Designing a nanobody against an Orientia tsutsugamushi integrase-domain protein

The target is a phage integrase central domain-containing protein from Orientia tsutsugamushi, possibly just one domain of it. All structures here are computed, and each outcome reflects a predicted interface rather than a measured affinity.

Target sequence: MRNRIKERERKANDITFKELCYKYIEEYAKIYTINWQKDAARIYNYGKLLFLKKIREIKRNDIEQIFNDISQDGKYATANQFLVTLSSIFNKAIKWELIDRNPTLRIDINTKCKQEKDV

Starting nanobody: QVQLQESGGGLVQAGGSLRLSCAASGNISSINITGWYRQAPGKERELVASITSKDDTYYADSVKGRFTISRDNAKNTVYLQMNSLKPEDTAVYYCAASTDEFAFFGRLDEKDVDYWGQGTQVTVSS

Structure prediction before any mutation:
Amino acid sequence: MRNRIKERERKANDITFKELCYKYIEEYAKIYTINWQKDAARIYNYGKLLFLKKIREIKRNDIEQIFNDISQDGKYATANQFLVTLSSIFNKAIKWELIDRNPTLRIDINTKCKQEKDV
Amino acid sequence: QVQLQESGGGLVQAGGSLRLSCAASGNISSINITGWYRQAPGKERELVASITSKDDTYYADSVKGRFTISRDNAKNTVYLQMNSLKPEDTAVYYCAASTDEFAFFGRLDEKDVDYWGQGTQVTVSS
Repeated sequence: MRNRIKERERKANDITFKELCYKYIEEYAKIYTINWQKDAARIYNYGKLLFLKKIREIKRNDIEQIFNDISQDGKYATANQFLVTLSSIFNKAIKWELIDRNPTLRIDINTKCKQEKDV
Repeated sequence: QVQLQESGGGLVQAGGSLRLSCAASGNISSINITGWYRQAPGKERELVASITSKDDTYYADSVKGRFTISRDNAKNTVYLQMNSLKPEDTAVYYCAASTDEFAFFGRLDEKDVDYWGQGTQVTVSS
């Protein structure tokens, strides 16, 4: 009984990435930033593949694959901005006690340096 | 169950205007976003404009500044005012609605659409 109640409460707090992004825009970006529409567009354009995933199931590799795909299209600034936006979202999720760790940590954001090195 | 009925389509000369209406009936309290898709022959259906229950709007780049979406809650109707029409606006326009609680600020993915209208033809002659 007691363990099943705690498990149900834990599962009830395990929200999808889409739900987290919605909360981030409504409760943070709209209030404290002037460019929340750019965040919303960036999330939709590049992050919707993650929308149905539970946020606790999102791994670094899931995000890194999207980052690398944007970078391979030559959109290095966009890739960096996407990673910064996701990092901000997951840091708010930690503050809101929805997850314990930010899955964007240790993803290399120096795409331009890597491209110049590969030439 | 929700039914969507479009009206206001037709033939208009380039530079002209039309106003599309989408009247919703049934269990409409569950609808959180309503929008307009269009499909020209042989082309993919594309989102043109949408509006949420919180009045967040979205417009495709191809229609920004020319089209305006609005809603009238008393009539359970969403309107698309189409000004400065061009021949490339010629398509069947579909009303689309979703019950998604987290309608992403006017972004409505086609796979998330729960209800479709029958479509109304808009033809813009040169």

Numbering is sequential along each chain. The target's site is helical, with nonpolar and aromatic residues (C21, Y22, I25, W36, A40, I43, Y44, F51) alongside charged ones (K18, E19, E26, K30, K48).

The starting binder engages it mainly through CDR3, packing with F102, F104, F105 and R107. Its D100 and D112 form salt bridges with target K18, and D109 with target K48. In CDR2, K54 pairs with target E26 and hydrogen-bonds to target Y22, while D56 pairs with target K30 but lies near the like-charged E26. Each round edits the parent, the best design so far.

Round 1. D100->G + R107->P + L108->Y + D109->Y underperforms in silico, and the parent stays. No reliable pose emerges. These CDR3 edits remove the acids paired with target K18 and K48 and put a rigid proline where arginine lay against target Y44. Either change could matter more than replacing L108, which only grazed that tyrosine.

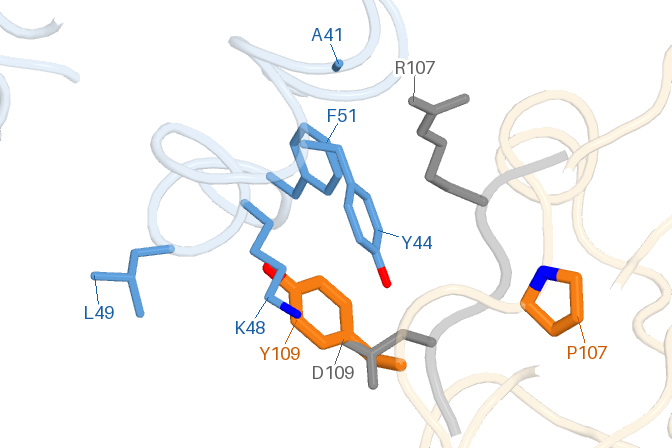
D109->Y and R107->P overlaid on the parent's pose near target Y44 and K48, with old side chains gray, new ones orange and target residues blue. Only one of the repeated predictions is pictured each time, with dashes for its possible hydrogen bonds; a bond that most other predictions lack is treated as absent in the text.

Round 2. D56->W + F102->E + F105->S + D109->I is disfavored by the calculation and dropped, its placement uncertain. The binder gives up salt bridges to target K30 and K48, and rings that covered target Y22 and its neighbors. Glutamate at 102 may also repel target E19.

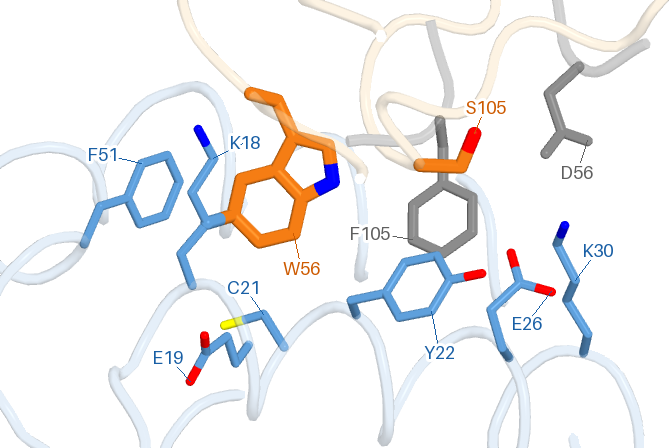
F105->S and D56->W with target Y22, E26 and K30.

Round 3. F102->Y + R107->K gives a predicted loss and is not kept. Both edits are conservative, retaining a ring where the parent meets target E19 and Y22 and a positive charge where it meets target Y44. Yet no dependable pose results, which the old contacts do not explain.

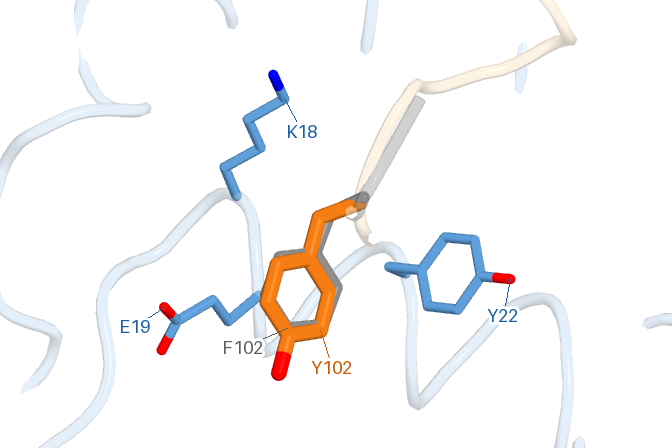
F102->Y with target K18, E19 and Y22.

Round 4. Y58->F + F102->Y is predicted to impair binding, so the starting design remains the parent. Binder Y58, in CDR2, had no steady target contact, and the new complex is too uncertain to interpret. Tyrosine at 102 is common to this loss and the previous one, but is not tested alone.

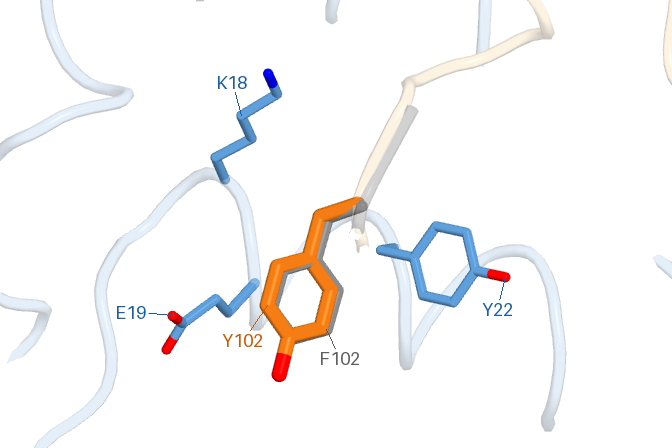
F102->Y beside target K18, E19 and Y22.

Round 5. E101->K + F102->Y + R107->K outperforms the parent in silico and replaces it. Binder Y102 still packs against target E19 and Y22, and K107 against target Y44. Binder F104 gains target Y22 and I25, while F105 leaves these and E26 and picks up A40. Only E101->K separates this design from round 3, so it makes the difference in this background. The glutamate had no steady contact and the lysine merely brushes target Y22; perhaps the charge reversal suits a helix bearing E19 and E26.

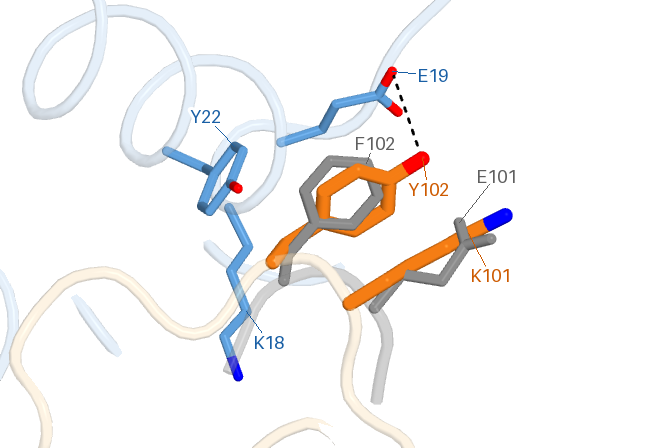
F102->Y and E101->K with target K18, E19 and Y22.

Round 6. Y102->M + F104->Y brings a large predicted loss and is discarded, with no trustworthy pose. Binder F104 sat among target C21, Y22, I25, A40, I43 and F51, a largely nonpolar pocket where an added hydroxyl may lack room or a partner. Methionine simultaneously removes the ring lying against target E19 and Y22.

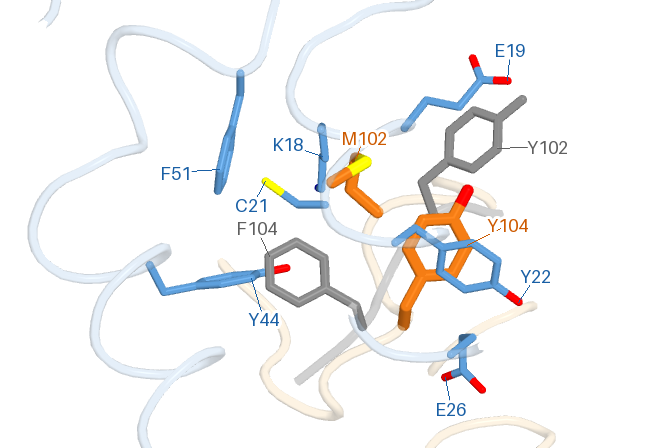
F104->Y and Y102->M overlaid on the parent's pose near target E19, C21, Y22 and F51.

Round 7. K101->E + A103->N + D112->E is strongly disfavored, and the parent stands. The calculation cannot settle on a pose. Restoring glutamate at 101 plausibly undoes the gain of round 5, but the acid paired with target K18 is also lengthened, and an amide replaces the alanine that grazed target Y22.

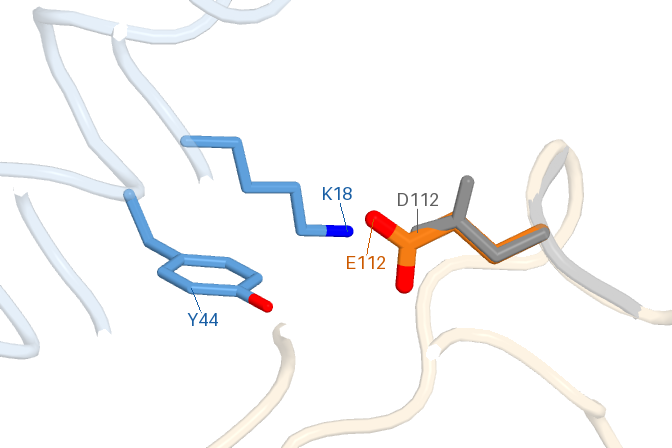
D112->E overlaid on the parent's pose, with target K18 and Y44.

Round 8. Y102->Q + A103->D is predicted to diminish binding sharply and is set aside. No convincing complex is modelled. Glutamine cannot match a ring's flat contact with target Y22, and the aspartate returns negative charge to the stretch of CDR3 facing target E19.

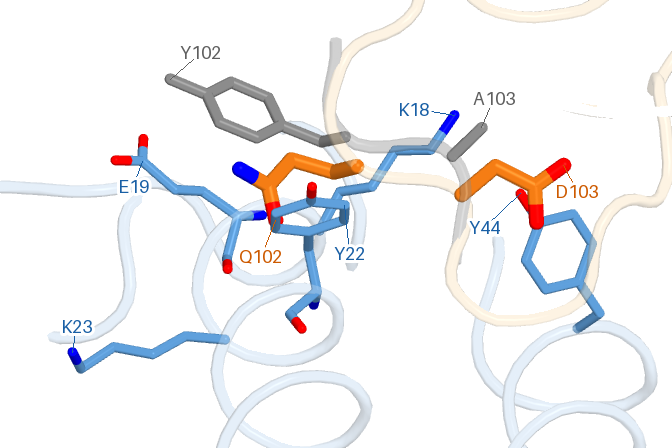
Y102->Q and A103->D overlaid on the parent's pose near target K18, E19 and Y22.

Round 9. A103->N + D114->N is predicted to boost binding substantially, and becomes the parent. Binder N103 lightly touches target K18 as well as Y22, while position 114 has no steady contact before or after. Binder K54 actually loses its hydrogen bond to target Y22 and its salt bridge to E26, and binder D112 its bridge to target K18. These contacts do not account for the gain; loop shape or reduced negative charge might. Asparagine at 103 now seems an unlikely sole cause of the loss in round 7.

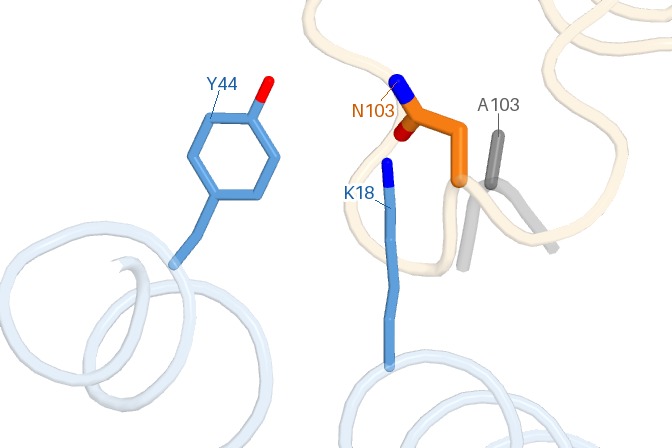
A103->N with target K18 and Y44.

Round 10. K107->R + N114->D, which restores two starting residues, underperforms by a wide margin and is not retained. The binder adopts a different pose, with R107 against target Y22 where K107 lay against Y44. Position 114 still makes no steady contact. Arginine did reach target Y44 in the starting design, so the shift may depend on the surrounding loop or the restored charge at 114.

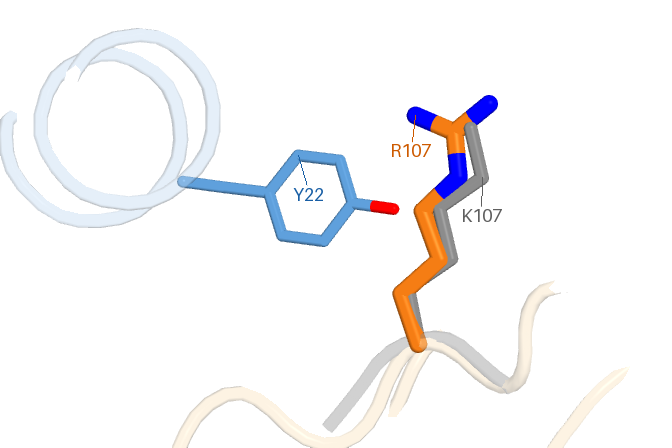
K107->R with target Y22, the old binder overlaid on the new pose.

Round 11. F104->L + F105->Y + D112->N yields a large predicted loss, leaving the parent in place. The pose is unresolved. Leucine is hydrophobic but may fill the target's pocket less fully than phenylalanine. The other edits add a hydroxyl to the ring against target A40, A41 and Y44, and neutralize an acid only marginally touching target K18.

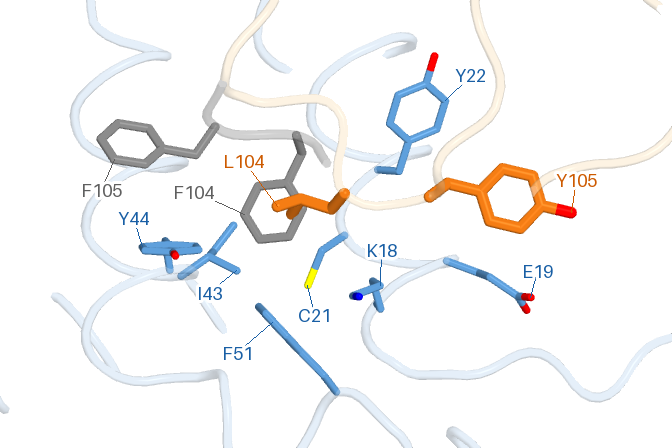
F104->L and F105->Y with target C21, Y22, I43, Y44 and F51.

Round 12. K54->L + D100->N + D112->E is heavily disfavored and goes no further. No reliable pose is found. Asparagine cannot keep the salt bridge from binder D100 to target K18, and a longer acid at 112 apparently does not compensate. Leucine also removes a positive charge that rested against target E26.

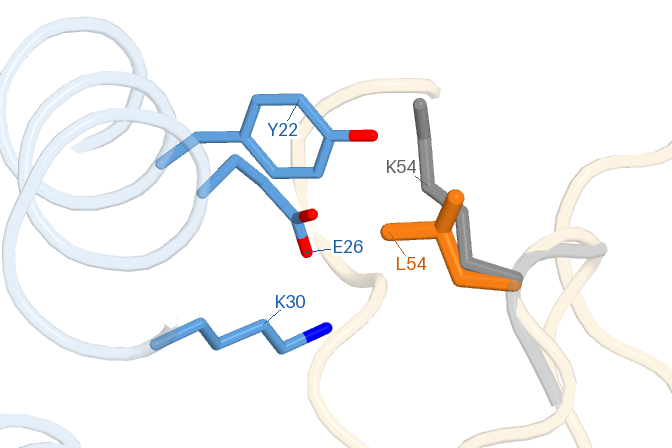
K54->L overlaid on the parent's pose, with target Y22, E26 and K30.

Round 13. D100->Y + N103->W is predicted to impair binding severely and is dropped, without a credible pose. The salt bridge to target K18 is again sacrificed, and tryptophan may crowd a position where asparagine only skimmed target K18 and Y22.

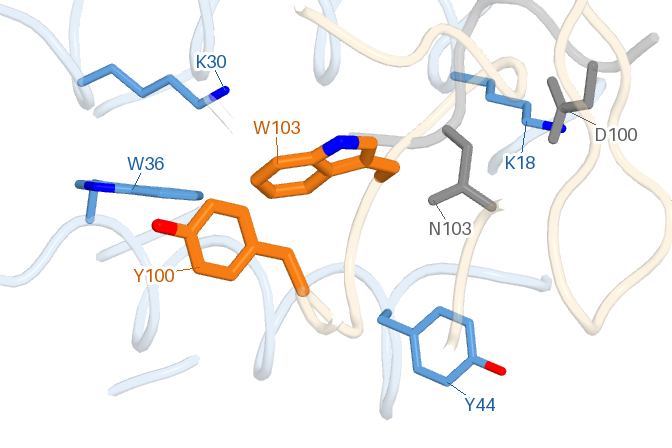
N103->W and D100->Y with target K18, K30, W36 and Y44.

Round 14. Y102->D + F104->W + D109->E falls far below the parent in silico and is discarded, its pose undetermined. In the parent, Y102 packs against target K18, E19 and Y22 and hydrogen-bonds to E19, which aspartate would probably repel. Tryptophan may overfill the pocket. The longer acid at 109 may disturb a hydrogen bond to target Y44 and the salt bridge to K48.

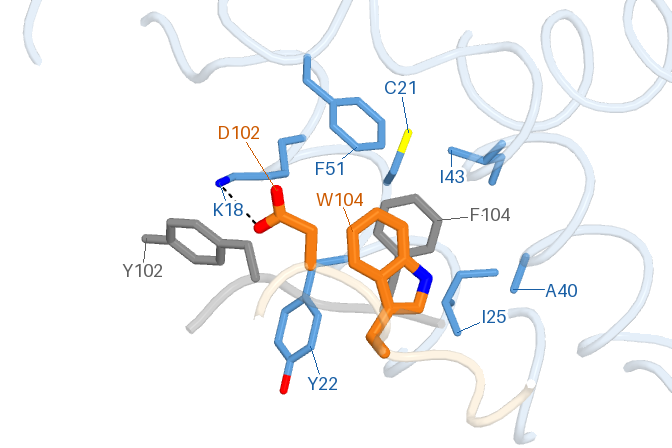
F104->W and Y102->D with target K18, C21, Y22, I25 and F51.

Round 15. D55->G + Y58->F + F105->Y + K111->E produces a predicted gain and is carried forward. Binder Y105 keeps the packing against target A40, A41 and Y44, which points toward the other edits in round 11 as the likelier problem there. Binder E111 newly grazes target K48, a complementary charge, while CDR2 positions 55 and 58 remain without steady contacts. No single edit can be credited.

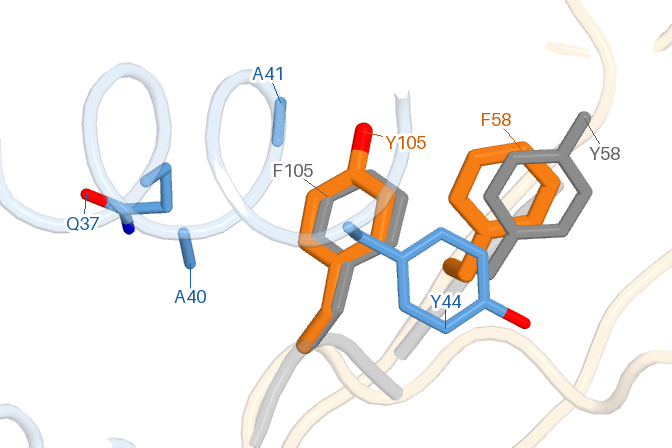
F105->Y and Y58->F with target Q37, A40, A41 and Y44.

The round 15 design is the best overall, with a confidently modelled interface and a large predicted gain over the start. It carries D55->G + Y58->F + E101->K + F102->Y + A103->N + F105->Y + R107->K + K111->E + D114->N.

Final nanobody: QVQLQESGGGLVQAGGSLRLSCAASGNISSINITGWYRQAPGKERELVASITSKGDTFYADSVKGRFTISRDNAKNTVYLQMNSLKPEDTAVYYCAASTDKYNFYGKLDEEDVNYWGQGTQVTVSS

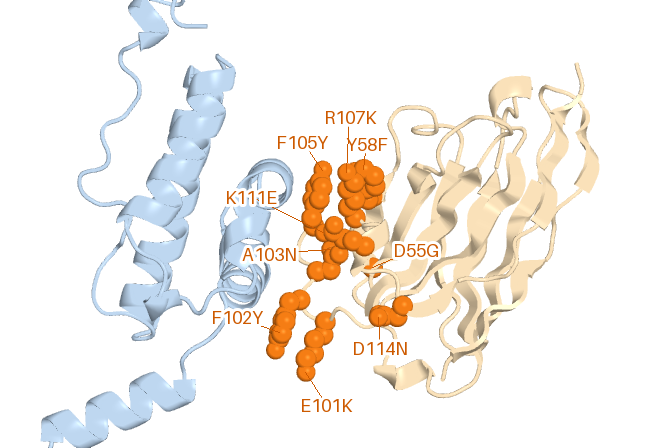
The final complex, with the target pale blue, the binder pale orange and side chains differing from the start as orange spheres.

The predictions favor an aromatic CDR3 core flanked by matched charges. Binder F104 occupies the target pocket formed by C21, Y22, I25, A40, I43 and F51. Position 102 suits a ring against target Y22, with tyrosine able to hydrogen-bond to E19, and 105 accepts phenylalanine or tyrosine against target A40, A41 and Y44. Binder K107 packs on target Y44 and adds a backbone hydrogen bond. Around this core, aspartates at binder 100, 109 and 56 pair with target K18, K48 and K30, and binder K54 rests against target Y22 and E26.

The calculation also prefers lysine to glutamate at binder 101, when Y102 and K107 are present. It disfavors designs that replace F104, remove the ring at 102, neutralize D100, alter D109, or put an acid at 102 or 103 or tryptophan at 103. Those edits all came in combinations, so their individual costs remain inferences.